A nanobody against a helical site on an Hpt domain

The Hpt domain-containing protein from Desulfobacterales presents a helical surface on which leucines, a phenylalanine and alanines lie beside glutamates. A binder must bury the nonpolar groups while leaving the carboxylates in contact with water or a polar partner. Every structure and every effect on binding described here was computed rather than measured.

The target sequence was: MNFKEMGANLGLDEDEFRELVELFIMSVGAEIKKLQQGLTVADAEQVMQCAHAIKGAAGNLGIMDVSDSANTIENQATNKDLTHVAQVVETLKEQFAVVQASVSS

The starting nanobody, numbered sequentially along its chain, was: QVQLVESGGGLVQAGGSLRLSCGASGTTIRVHDMGWYRQASGKQRELVASITFFDSTDYADSVKGRFTISRDNAKNTVYLQMNSLKPEDTAVYYCKAEGPLRRRGADYWGQGTQVTVSS

A model of the two together, with the target as the first chain:
């Protein structure tokens, strides 16, 4: 999706929506780092809390691939099943990198 | 014109529960940071709970574990679930909307709803 259409769905112009995406990148980037730290020490609560924040931010902007990946991680962490989380985290990071690249264009 | 309208306040016995609602019009809450503040008689207004547009939440220490902030973007409404209420929770509760966006950076406040907790 382009920023103009996504912004219009929220009643924002393209520049306003681009500003939200820049804030999203800063905040979600920090949450991904905290999530990975929690995964390293097997802290399911930290993984769950970070994934919840990422899911909410992405969902509010309509970035649904990121939101869906974060939802999967949150569910796994809520059930204290971290076995497959690392795999989904790598998918999430790839999806996030696409968002980062879209702002640079 | 942005308006925030709180409801759900009232008189409740200590240990009871209330759910406050903040209905918004003239804006969409999903692009705002939202918060609940309270002001007891003779005191300064204090933050009770906040939820960012990222759905990250934060709470005052005095209410952690008892209060839960949430939002329903489809209903354009923010909630405060208040459990295990204490007399010291007695205050006027205010809803606030603030934006991270520079062009929408104005703060908006509701009129407030009274919560009174009897012992």

In the starting model, the binder's CDR2 laid F53 and F54 against the nonpolar patch, while CDR3 brought L101 and the arginines R102, R103 and R104 to the acidic side. A script chose the swaps, and each step was built on and compared with the best design so far.

The first step, L101->Y in CDR3, reduced predicted binding. The leucine had rested against the target's L12, E16, E19 and L20. The variant could not be docked reliably, but a hydroxyl may be costly to bury among these residues.

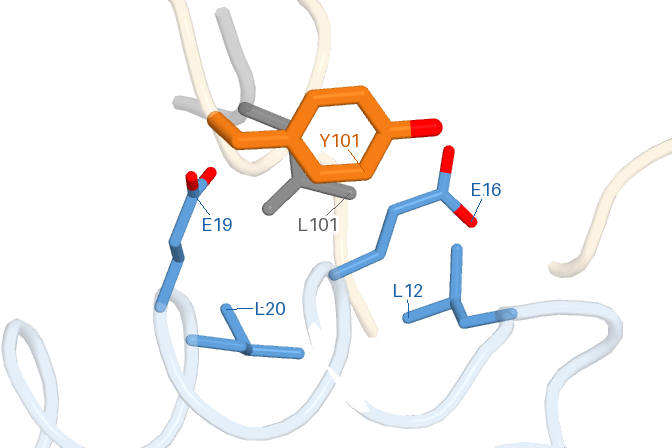
L101->Y is shown by target L12, E16, E19 and L20, with the old side chain gray, the new one orange and target residues blue. The close-ups each come from a single predicted structure, whose polar contacts are dashed; the text counts only contacts that most of the models share.

With F54->G in CDR2, predicted binding was about unchanged, and the swap was not kept. The ring had covered the target's L23, F24 and A57, whereas glycine only grazed its A53, G56 and A57. The contacts do not explain why this loss cost so little.

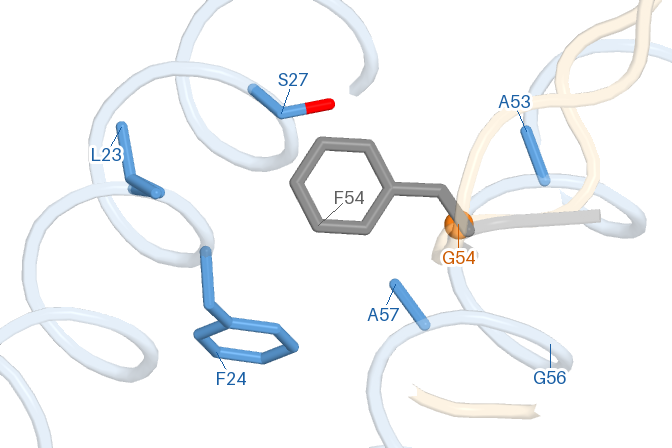
F54->G is shown near target L23, F24 and A57.

Combining D55->T in CDR2 with L101->R made predicted binding weaker and left the pose uncertain. The aspartate had only brushed the target's G56 and N60. Arginine at 101 might suit the target's glutamates but sit poorly against its leucines, though either swap could have been responsible.

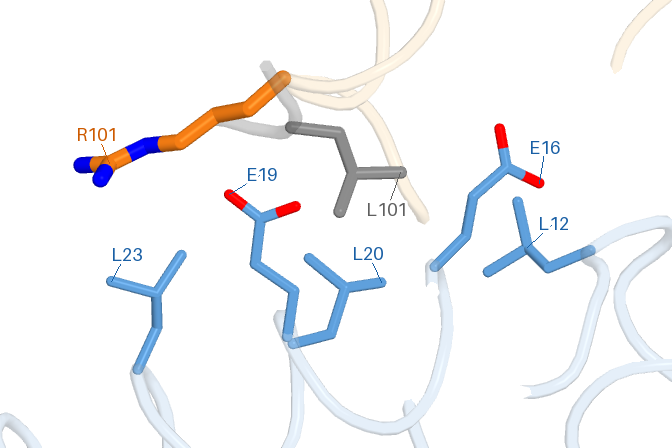
L101->R is shown among target L12, E16, E19 and L20.

The modelled interface deteriorated with P100->A and R104->G, both in CDR3. The proline had leaned on the target's L23, while the arginine had touched its L12, hydrogen-bonded to its G11 backbone and formed a salt bridge with its E16. No dependable pose emerged, perhaps because the swaps removed contacts and loosened the loop.

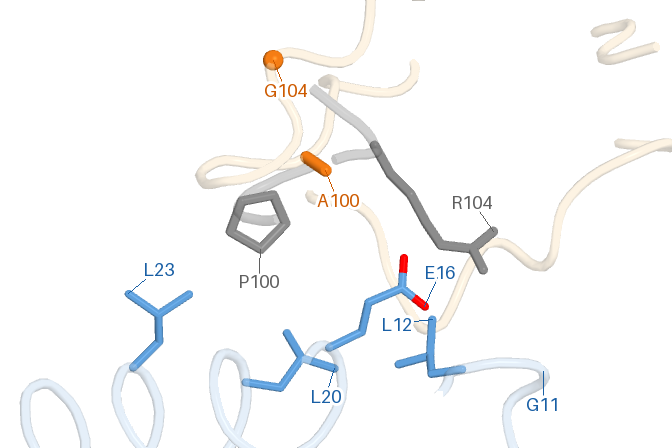
R104->G and P100->A are laid onto the earlier pose near target G11, L12, E16 and L23.

R103->K in CDR3 left predicted binding essentially as it was and was not adopted. Lysine preserved both the salt bridge to the target's D13 and the contact with its E16, suggesting that either cation could serve.

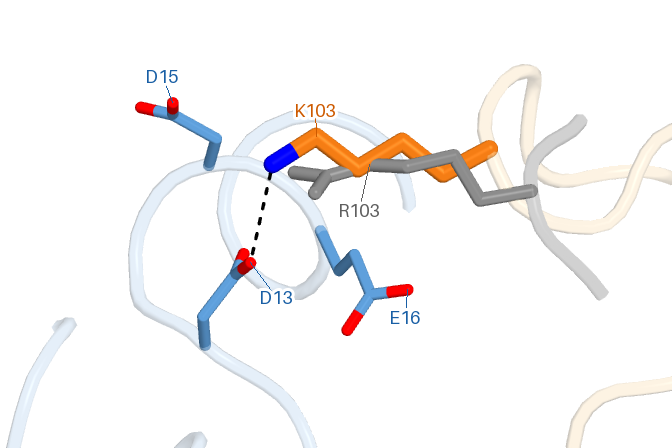
R103->K is shown near target D13 and E16.

A variant carrying R30->F in CDR1 and D55->F scored level with the best design so far and was set aside. The arginine had met the target's L10, and the ring replacing it also reached L20, N60 and L61. Binder F55 settled against target G56. Wider contact thus brought no net predicted gain.

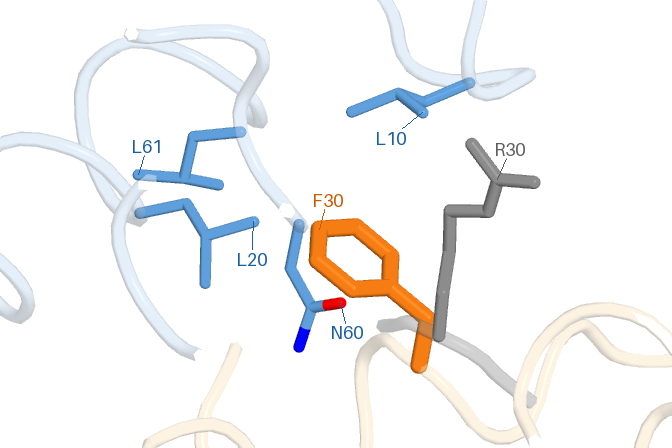
R30->F is shown among target L10, L20, N60 and L61.

Predicted binding improved with V31->F in CDR1 and S56->I in CDR2, and both were carried forward. Valine had scarcely reached the target's L10 and L12, whereas the larger ring lay against L12. Isoleucine skimmed the target's S27, E31 and A53, where serine had made no lasting contact. Added nonpolar burial plausibly helped, but the swaps' shares could not be separated.

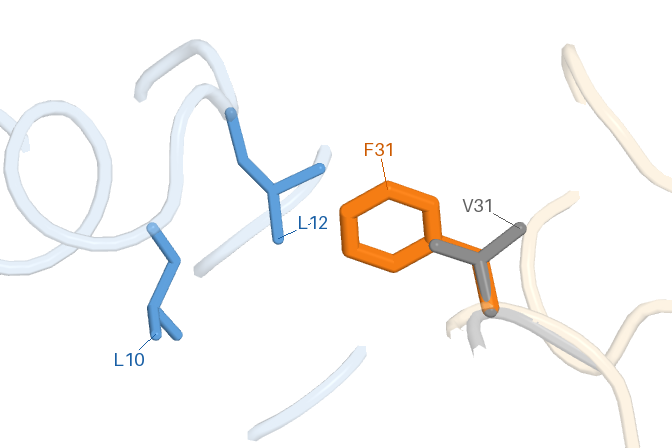
V31->F is shown near target L10 and L12, with the old binder laid onto the new pose.

L101->M with R103->A scored below this new best. The leucine had by then been contacting the target's E19 and L20, and methionine extended to L12 and E16 as well. Alanine, however, gave up the salt bridge to target D13. That loss, or the cost of ordering a flexible methionine, may have outweighed the extra contact.

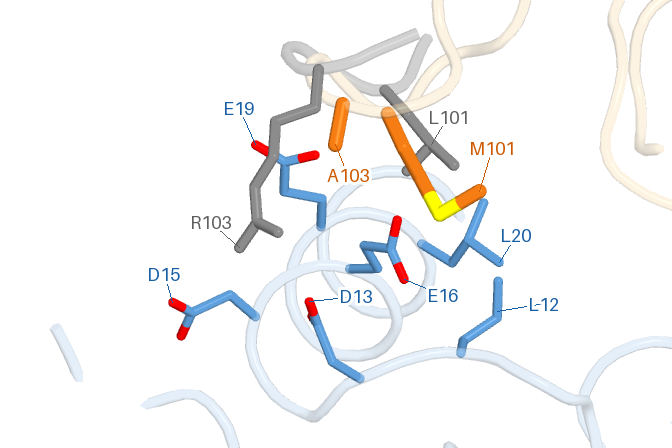
L101->M and R103->A are shown near target L12, D13, E16, E19 and L20.

After A106->P in CDR3, the nanobody was predicted to bind more weakly, and its placement became doubtful. The alanine had no persistent target contact, so proline may have acted by restricting the loop's backbone.

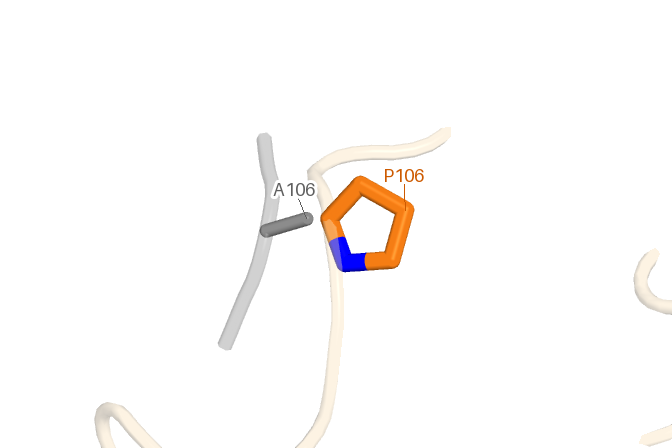
A106->P is shown with no target residue close enough to be drawn.

The next step joined T52->N in CDR2 to L101->F, and the modelled interface improved, making this the best design so far. Asparagine hydrogen-bonded to the target's S27, where threonine had been unengaged. Phenylalanine spanned the target's L12, E16, E19 and L20, offering a rigid nonpolar face without tyrosine's hydroxyl. Elsewhere, binder F31 reached target L20 and binder R102 gained a salt bridge to target E22, while binder P100 left target L23. Either swap, or both, could account for the gain.

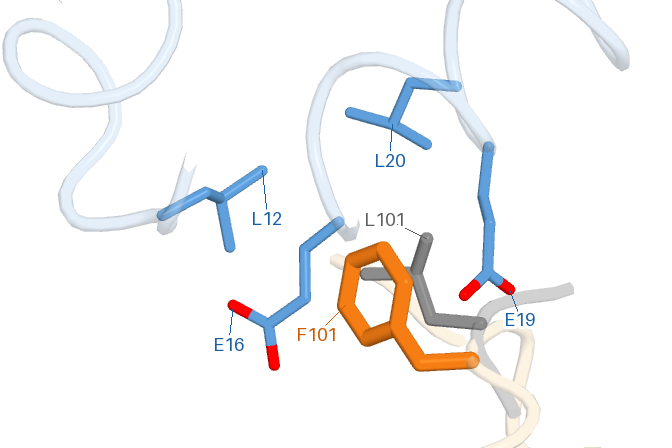
L101->F is shown among target L12, E16, E19 and L20.

R102->Y together with R104->G sharply reduced predicted binding, and no trustworthy pose remained. R102 had lain along the target's E19, hydrogen-bonding to it through the binder's backbone, and had paired with its E22. R104 had paired with target E16. Removing both positive charges probably left this acidic stretch poorly matched.

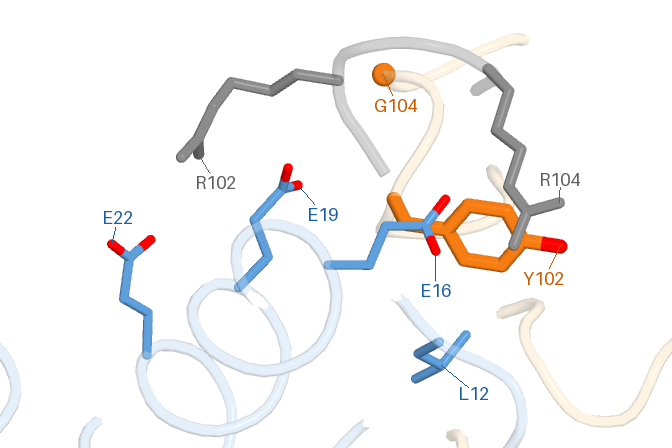
R102->Y and R104->G are laid onto the earlier pose near target E16, E19 and E22.

Predicted binding was weaker with F31->P. The ring had covered the target's L12 and L20, and proline held no regular contact, although binder I56 now met target E31. This lone swap suggested that the ring contributed, with the caveat that proline might also have distorted CDR1.

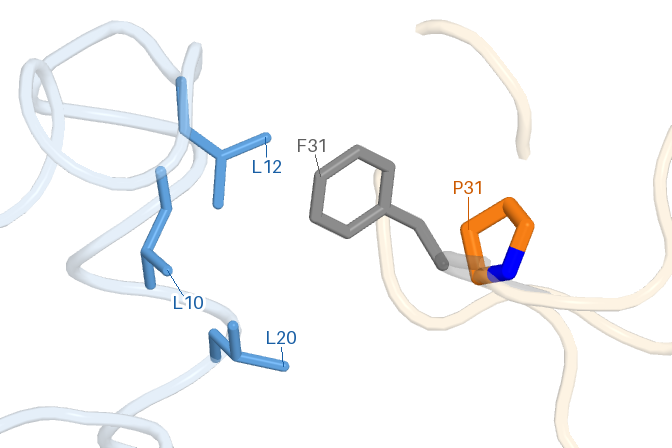
F31->P is shown near target L10, L12 and L20.

With R30->I and F54->T, the modelled interface deteriorated greatly and the pose was unresolved. The arginine had only grazed the target's L10, while the ring had covered its L23, F24, A57 and L61. Since glycine at 54 had been tolerated earlier, losing the ring was not a sufficient explanation. Its role may have grown, or either β-branched replacement may have fitted badly.

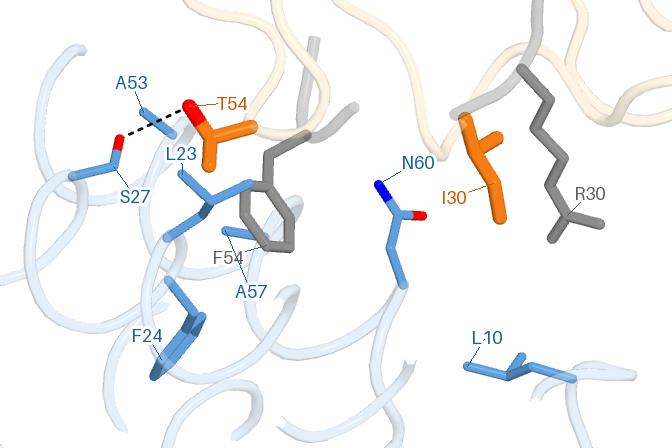
F54->T and R30->I are shown near target L10, L23, F24 and A57.

The pair N52->M and R102->Y scored far below the best design so far, without a credible docking. Methionine could not reproduce asparagine's hydrogen bond to target S27, nor tyrosine the salt bridge to target E22. Both losses may have mattered.

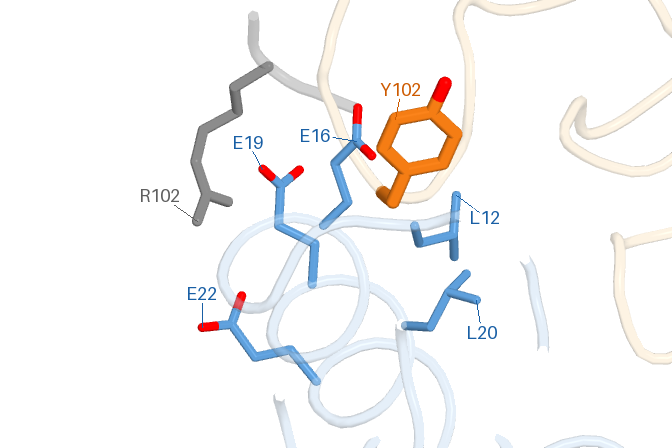
R102->Y is laid onto the earlier pose near target E19 and E22.

G99->R in CDR3 made predicted binding much stronger and was carried forward. Neither residue held a stable contact with the target, and the only gain was binder N52 reaching target L23, so contacts explain little. Replacing glycine may have steadied the loop, or the added charge may have complemented the acidic surface from a distance.

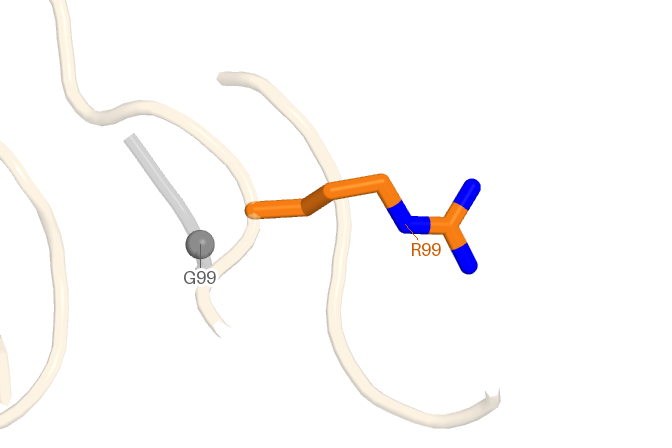
G99->R is shown with no target residue near enough to appear.

F53->Y with R102->W was predicted to bind far more weakly and could not be placed with assurance. Tyrosine added a hydroxyl to a ring that had rested on the target's L20, and tryptophan removed the charge that had paired with its E22. Every aromatic swap at 102 had accompanied a large predicted loss, though none was tested alone.

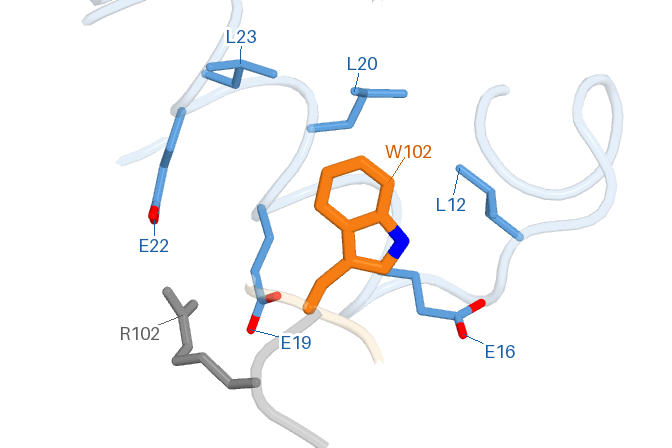
R102->W is shown near target E19, E22 and L23.

R30->I with F53->L greatly reduced predicted binding. Isoleucine lost the arginine's faint contact with the target's L10. Leucine kept the contact with target L20 and added L23, which binder N52 no longer reached. These modest shifts do not explain so large a drop. R30->I appeared in both this step and an earlier steep loss, making it a suspect without isolating it.

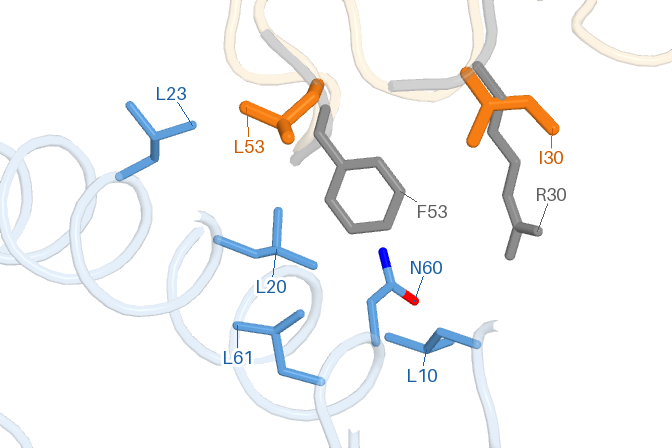
F53->L and R30->I are shown near target L10, L20 and L23.

The best design overall carried V31->F, T52->N, S56->I, G99->R and L101->F. It was predicted to bind far more tightly than the starting nanobody, with moderate confidence in the modelled interface.

Its sequence was: QVQLVESGGGLVQAGGSLRLSCGASGTTIRFHDMGWYRQASGKQRELVASINFFDITDYADSVKGRFTISRDNAKNTVYLQMNSLKPEDTAVYYCKAERPFRRRGADYWGQGTQVTVSS

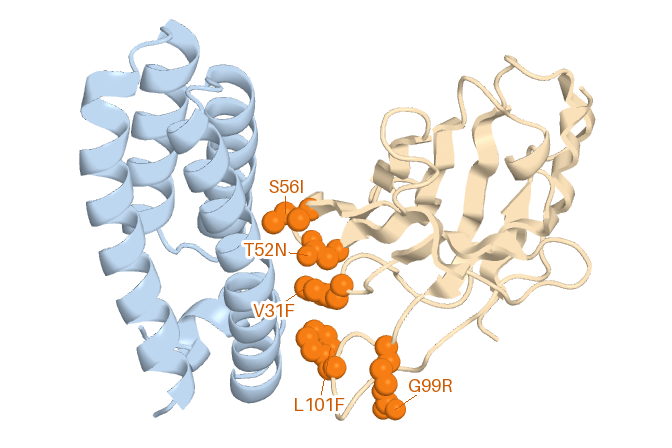
The final complex is shown with the target pale blue, the binder pale orange and the side chains that differ from the start as orange spheres.

The predictions favored a nonpolar core bordered by positive charge. Binder phenylalanines at 31, 53 and 101 covered the target's L20, with 31 and 101 also meeting its L12. Binder F54 covered the target's L23, F24, A57 and L61, although its ring had been dispensable at the start. Binder N52 supplied a hydrogen bond to target S27, with I56 alongside. Arginines at binder 102 and 104 paired with the target's E22 and E16, and arginine at 99 was strongly favored without direct contact.

The predictions disfavored tyrosine at binder 101 and proline at 31 or 106. On the less certain evidence of paired swaps, they also argued against isoleucine at 30, replacing F53, and removing the positive charges at 102 to 104.